Side-chain edits in a minibinder against a Paenibacillus kinase

The target was a serine/threonine protein kinase from Paenibacillus, or possibly one domain of it.

Target sequence: MDIQELLKGASLIGKGKQGRVYKLASDRCIKIYSDELHAQMEYKSYCLAESSSVIPKLYEAGPNYLIMELVQGASLDHYLKRKGTITRADTERIIFIIHEMMRLGFTRIDAALFHIFIEEDQPSGKVIDLVHAYTKKYRIPLVMFKGLSNYHVLNQFLTHVKALDLELYQMWCSYLMARSERYGKLQVFDE

Starting minibinder, 65 residues: MTVKEVLKLAKKIVKELKKAAKEGLIPDPDEDPGNDNPFEILRAEFIWEYGEDDAIEDFDDILDE

Folding the sequences together gives this model.
């Protein structure tokens, strides 16, 4: 595959420490990695997760690139900025992603809001950036919680989780309350 | 303190925590998190005090060094 030919006319849609992402078509993108090890790590993650609807489809892999599904819809941070609230239906989609990450054996059960994608007319969302899905151990989604807190929807989200999945709610709130007591700064439940 | 200054301090603290873990004085950073895992405590504090997305990524890189 000639990467230079593929990139002709392709627009840059993402850039970070790991590399760059270009749109190839309405349903396809290419991620070009700065470090081939990261390409190999993410390739492994996509292969392990290929049977899940919350993970983008992988079409091709090379030494420093992956060609995968271009995820539709808005990233969760853009979605919350536009909407200003988080619904029970939104929460169901996020809970499903979390459970799929657990089922797939991810050791990193977390994602930044800009890596979570929601479409209102779709039954499930998707998550991207799987380089460290199996190489870092974060069992509580603290980055996601902080993002939801920044958009002033964390308490609303957790109220929905309590109604939808009490066991998950109890696990997360047990962790958050323990940290709140120790740090005095996680005031999630004193409304 | 600036985020850069906090990250410099965090790097020093993480280095000392890794030394203590290697000597068996505290749990390894990869052990199941609990109330007593100093690496998890430090990370949670950083996320909530300074948790901009780029800064969190930089902090996690420090933990992996």
């Amino acid at each position: 595959m000639d990467i230079q030919e593929l990139l002709k006319g392709a627009s840059l849609i993402g850039k970070g420490k790991q590399g760059r992402v270009y749109k190839l078509a309405s349903d396809r993108c290419i991620k070009i990695y700065s470090d081939e090890l990261h390409a190999q790590m993410e390739y492994k993650s996509y292969c392990l997760a290929e049977s899940s609807s919350v993970i983008p489809k992988l079409y091709e892999a090379g030494p420093n690139y992956l060609i995968m599904e271009l995820v539709q819809g808005a990233s969760l941070d853009h979605y919350l900025k536009r909407k200003g609230t988080i619904t029970r239906a939104d929460t169901e989609r996020i809970i499903f992603i979390i459970h799929e990450m657990m089922r797939l054996g991810f050791t990193r059960i977390d994602a930044a809001l800009f890596h979570i994608f929601i479409e209102e007319d779709q039954p499930s969302g998707k998550v991207i950036d799987l380089v460290h899905a199996y190489t870092k151990k974060y069992r509580i989604p603290l980055v996601m919680f902080k993002g939801l807190s920044n958009y002033h929807v964390l308490n609303q989200f957790l109220t929905h989780v309590k109604a939808l999945d009490l066991e998950l709610y109890q696990m997360w709130c047990s962790y958050l309350m323990a940290r709140s007591e120790r740090y005095g700064k996680l005031q999630v439940f004193d409304e | 303190m600036t985020v850069k200054e906090v990250l410099k301090l965090a790097k020093k603290i993480v280095k000392e925590l890794k030394k203590a873990a290697k000597e068996g004085l505290i749990p390894d950073p990869d052990e199941d998190p609990g109330n007593d895992n100093p690496f998890e405590i430090l990370r949670a504090e950083f996320i909530w005090e300074y948790g901009e997305d780029d800064a969190i990524e930089d902090f996690d890189d420090i933990l992996d060094e």

Every structure and outcome here came from a computer prediction, and none was measured in the lab.

Step 1 made the edit R43L in the starting design, the first template. Arg43, in the binder's second helix, rested against the target's Tyr138. The variant was predicted to lose much of its affinity, and it could not be placed reliably on the target. Leucine keeps some hydrocarbon but gives up arginine's reach, charge and flat guanidinium tip, any of which may have mattered beside the tyrosine ring.

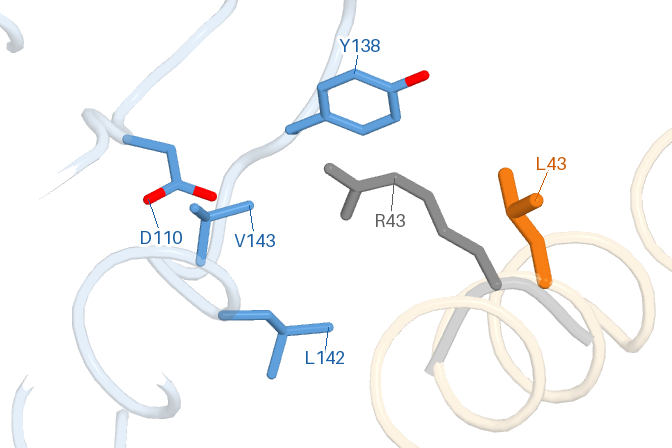
R43L overlaid on the template's pose, with the old side chain in gray, the new one in orange, and target residues Asp110, Tyr138, Leu142 and Val143 in blue. The close-ups each come from a single predicted structure, whose polar contacts are dashed; the text goes by what most predictions agree on, which may be fewer bonds.

Step 2 combined N35H, in a loop, with A44P, in helix 2. Asn35 grazed the target's Ala178, Arg179 and Arg182, while Ala44 lightly touched its Leu142, Tyr175 and Arg179. The modelled grip loosened sharply, leaving no dependable pose. Proline inside a helix breaks backbone hydrogen bonding, which made it a plausible cause, though the edits were not separated.

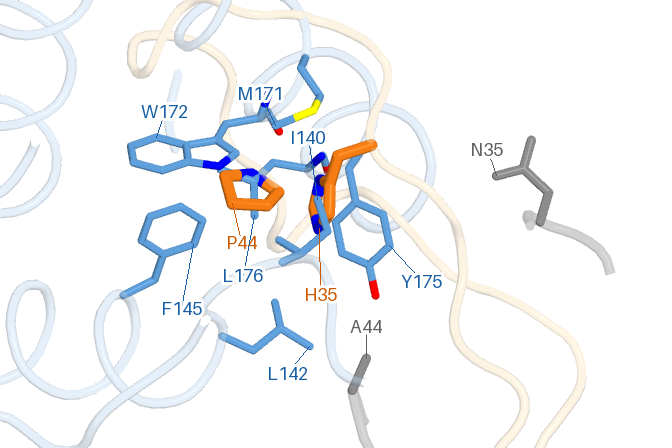
N35H and A44P overlaid on the template's pose, with target residues including Leu142, Phe145 and Tyr175.

Step 3 tried R43K, a gentler replacement for the arginine lying against the target's Tyr138. As a binder, this variant was predicted to be far inferior to the template, and its position was uncertain. Since lysine is also positive, charge alone was apparently not enough. The guanidinium group, which can stack on an aromatic ring, may have been the missing feature.

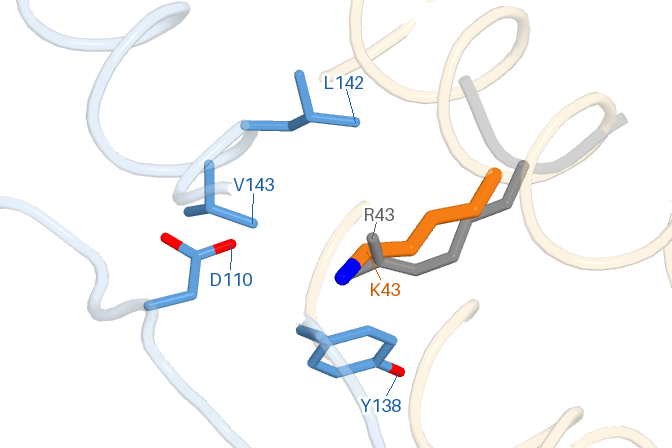
R43K with target residues Asp110, Tyr138, Leu142 and Val143.

Step 4 paired V6A with D30N. Val6, in helix 1, had no consistent contact with the target, and the loop residue Asp30 only brushed the target's Lys137. Versus the template, the pair was predicted to bind better, and it became the new template. Neither new residue touched anything more. Elsewhere, the binder's Arg43 gained a hydrogen bond to target Tyr138, while its Ile41 and Trp48 lost contact with target Tyr183 and Leu186, respectively. Contacts at the edited sites did not explain the gain.

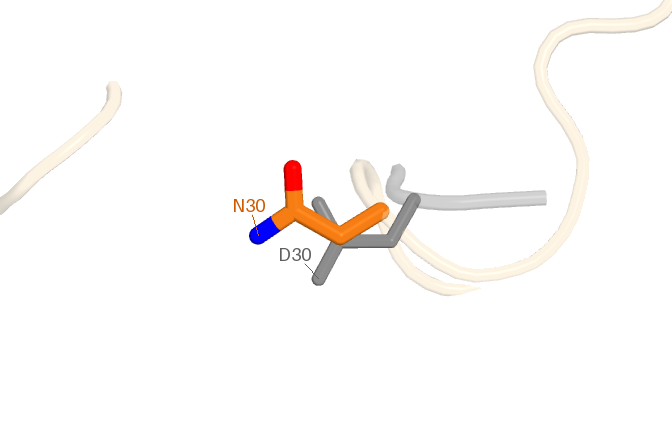
D30N, with no target residue close enough to be drawn.

Step 5 brought N35E and E40L. Asn35 made a backbone hydrogen bond to the target's Arg179. Glu40, in helix 2, formed a salt bridge with that arginine and a hydrogen bond to target Tyr175. The variant gained predicted affinity and took over as the template. Glu35 now lay against Tyr175, Leu40 met the target's Tyr138, and the binder's Ile41 picked up a backbone hydrogen bond to Arg179. Covering the tyrosine ring with a nonpolar leucine may have outweighed the lost polar bonds, but the credit belonged to the pair.

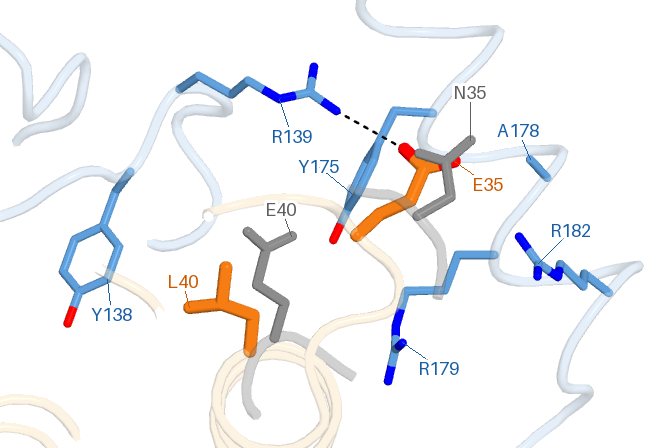
N35E and E40L with target residues including Tyr138, Tyr175 and Arg179.

Step 6 made M1N and F46E. The binder's Met1 leaned on the target's Phe189 and Glu191, and Phe46, in helix 2, also met Phe189. The computed grip became far looser, and no trustworthy pose emerged. Both edits put polar groups where greasy side chains had met an aromatic ring, so either could have been costly.

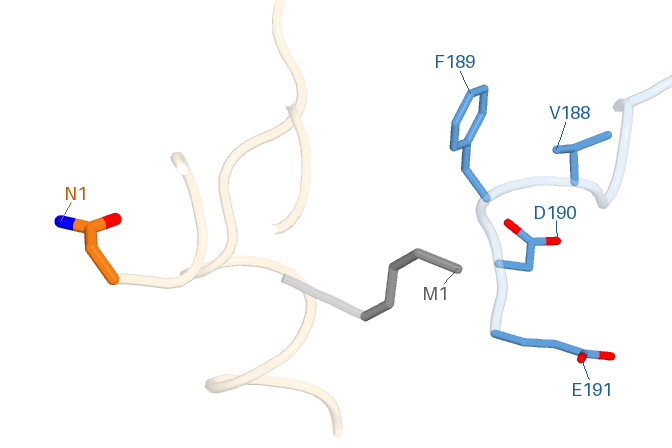
M1N overlaid on the template's pose, with target residues Val188, Phe189, Asp190 and Glu191.

Step 7 was D53S, at a loop position touching the target's Phe114. Predicted binding was on par with the template, which stayed unchanged. Ser53 still touched Phe114, and the binder's Ile41 traded its backbone bond to target Arg179 for contact with target Arg182. The negative charge at position 53 seemed dispensable.

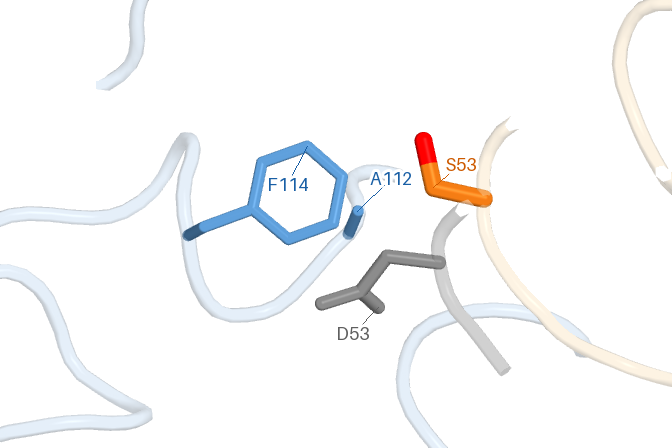
D53S with target residues Ala112 and Phe114.

Step 8, N30D, restored the starting residue at a site that now made backbone hydrogen bonds with the target's Lys137. The variant was predicted to bind about as well as the template, which kept Asn30. Asp30 retained a backbone bond to Lys137, although the binder lost the salt bridge from Asp36 to target Arg182 and the bond from Ile41 to target Arg179. A backbone contact can survive a change of side chain, which may be why either residue served.

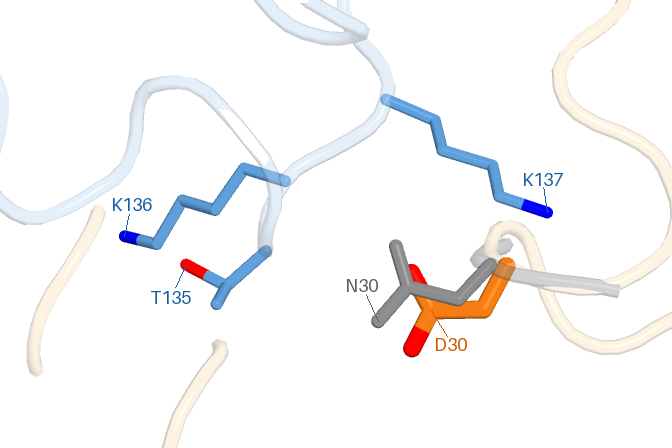
N30D with target residues Thr135, Lys136 and Lys137.

Step 9 introduced I56P early in helix 3, where Ile56 sat against the target's Val143. The variant gained affinity in the prediction and became the template. Pro56 kept the Val143 contact. The binder's Ala44 and Asp60 settled against target Tyr183 and Tyr138, respectively, and its Glu57 hydrogen-bonded to target Gln18. Meanwhile, Ile41 lost its backbone bond to target Arg179, and Asp53 left target Phe114. Proline is well tolerated in a helix's first turn, and its rigidity may have helped seat this one.

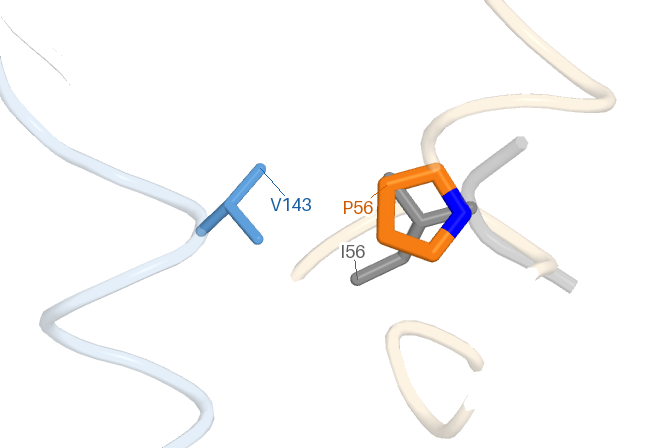
I56P with target residue Val143.

Step 10 joined I47V to D60G. Ile47, in helix 2, nestled among the target's Leu142, Val143 and Lys146, and Asp60, in helix 3, touched and hydrogen-bonded to target Tyr138. Versus the template, predicted binding was far worse, with no clear placement. Valine may have underfilled the hydrophobic patch, while glycine removed a side chain and could have destabilized its helix.

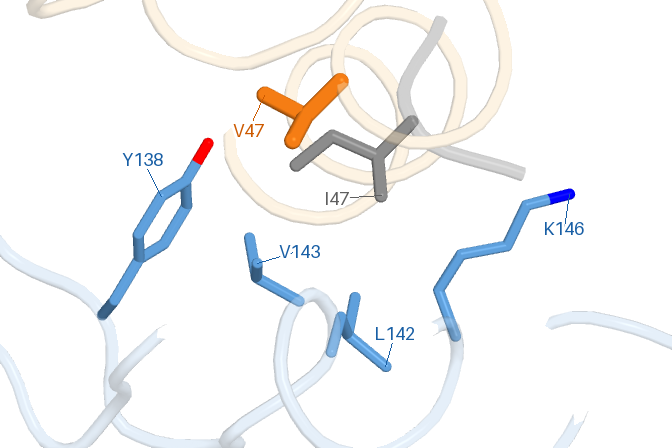
I47V with target residues Tyr138, Leu142, Val143 and Lys146.

Step 11 tested E35R with R43H. Glu35 lay along the target's Tyr175 and Arg179, with a backbone bond to the latter, and Arg43 still met target Tyr138. The variant suffered a large loss of computed affinity and had no reliable pose. A positive charge beside Arg179 could have been repelled, and histidine lacks arginine's reach.

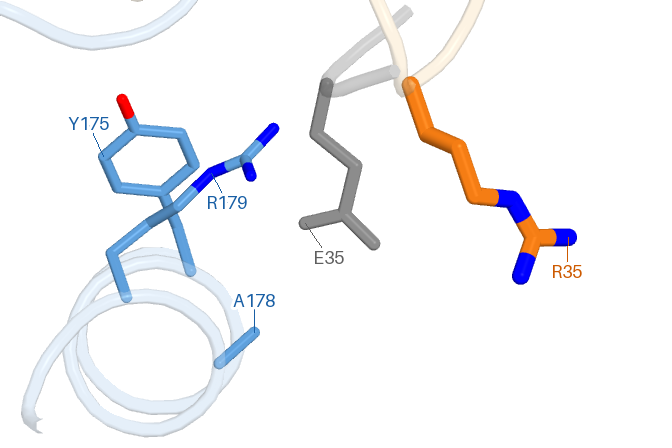
E35R overlaid on the template's pose, with target residues Tyr175, Ala178 and Arg179.

Step 12 applied L40Q and R43W to binder residues that both pressed on the target's Tyr138. The predicted grip slackened greatly. Both replacements still reached Tyr138, and Trp43 also touched target Val143. However, the binder's Asp60 moved from Tyr138 to target Lys136, and its Ala44 left target Tyr183. Tryptophan's bulk or glutamine's polarity may have disturbed the surrounding fit.

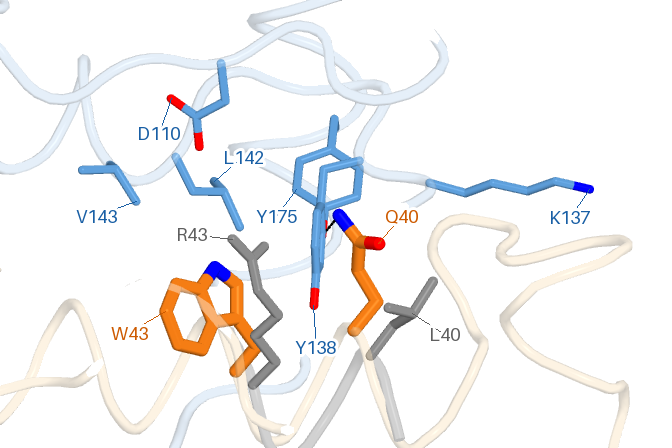
L40Q and R43W with target residues including Tyr138, Val143 and Tyr175.

Step 13 combined E35N and A44D. Glu35 rested on the target's Tyr175 and Arg179, and Ala44 on its Tyr183. The resulting binder was expected to be much inferior to the template. Asn35 kept the Tyr175 contact and the backbone bond to Arg179, while Asp44 met target Leu142 and hydrogen-bonded to Tyr175. Burying a charge beside leucine probably cost more than that bond returned, though the shorter residue at 35 may have contributed.

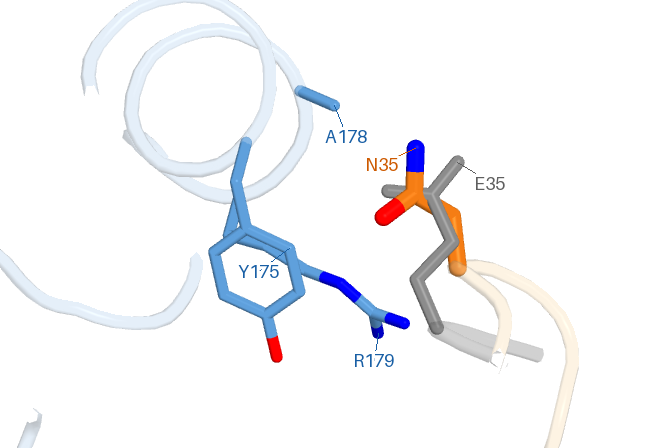
E35N with target residues Tyr175, Ala178 and Arg179.

Step 14 made A44L alone, again replacing the alanine next to the target's Tyr183. It was predicted to bind far worse than the template and could not be positioned with confidence. Leucine is nonpolar and comfortable in helices, so size was the likely problem, which would also fit the proline and aspartate variants.

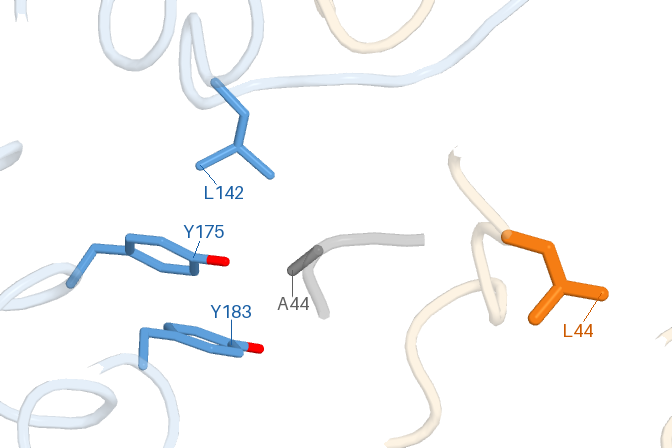
A44L overlaid on the template's pose, with target residues Leu142, Tyr175 and Tyr183.

Step 15 was W48I, in helix 2. Trp48 lay across the target's Phe145 and Lys146 and made a backbone hydrogen bond to that lysine. Modelled affinity fell steeply, and the pose was unresolved. A compact, branched isoleucine presumably could not cover the surface that the broad indole ring had.

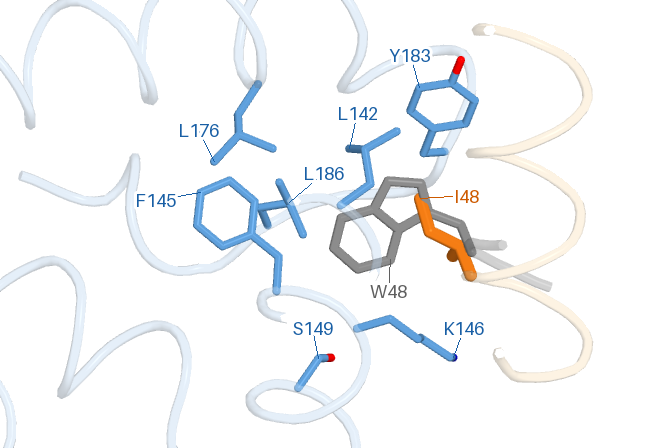
W48I overlaid on the template's pose, with target residues including Phe145, Lys146 and Ser149.

Step 16 paired E35S with D61F. Glu35 contacted the target's Tyr175 and Arg179, and Asp61, in helix 3, formed a salt bridge with target Lys17. The predicted grip loosened drastically, with no credible pose. Phenylalanine cannot form that bridge and serine offers little packing surface, so both may have played a part.

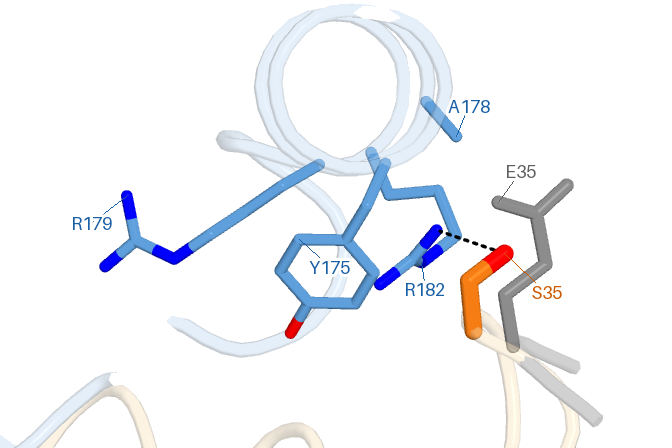
E35S with target residues Tyr175, Ala178, Arg179 and Arg182.

Step 17 made D36Y and E45D. The loop residue Asp36 skimmed the target's Arg179, and Glu45, in helix 2, rested on target Tyr183. In predicted binding, the variant was far inferior to the template. The binder shifted, with Tyr36 making a backbone bond to Tyr183 and Asp45 touching target Phe189 and forming a salt bridge with target Lys146. Its Ala44 lost Tyr183 and its Trp48 lost target Phe145, suggesting that the new polar contacts did not repay the lost packing.

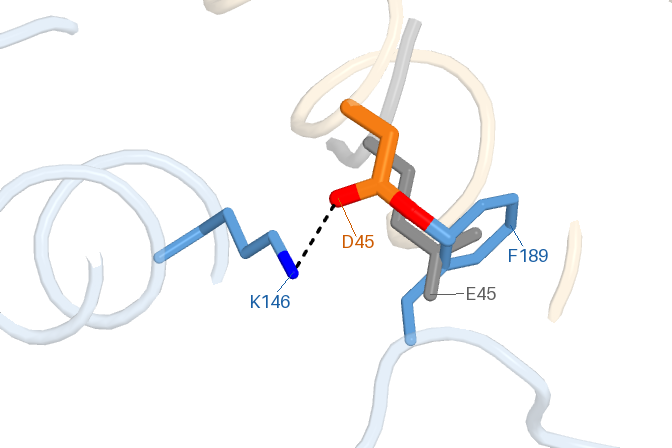
E45D with target residues Lys146 and Phe189, the template overlaid on the variant's pose.

The best design overall was the template from step 9, carrying V6A, D30N, N35E, E40L and I56P. It ranked far above the start, with a confidently predicted interface.

Final sequence: MTVKEALKLAKKIVKELKKAAKEGLIPDPNEDPGEDNPFLILRAEFIWEYGEDDAPEDFDDILDE

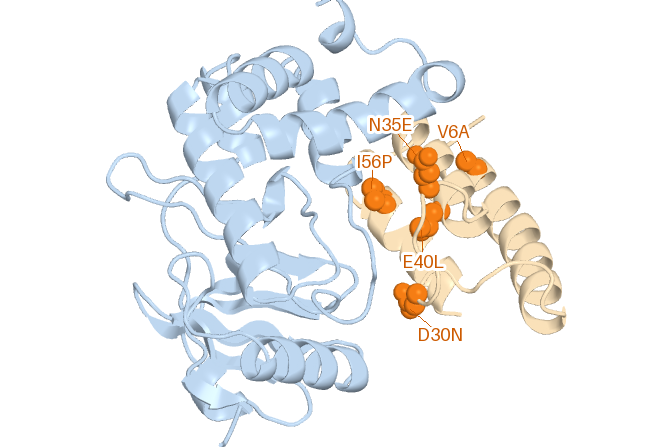
The final complex, with the target in pale blue, the binder in pale orange, and side chains that differ from the start as orange spheres.

Against this target, the predictions favored a binder anchored by helix 2. Single edits gave the clearest preferences: arginine at 43 against target Tyr138, a small alanine at 44 beside target Tyr183, and a broad tryptophan at 48 over target Phe145 and Lys146. Paired edits suggested, less firmly, keeping nonpolar Leu40, Phe46 and Ile47, along with glutamates at 35 and 45. In helix 3, the favored design had proline at 56 against target Val143, Asp60 on target Tyr138, and acidic residues at 58, 61 and 64 facing target Lys17 and Lys136. Binder loop positions 30 and 53 tolerated small polar swaps. The predictions argued against replacing Arg43, even with lysine, enlarging Ala44, or shrinking the hydrophobic anchors.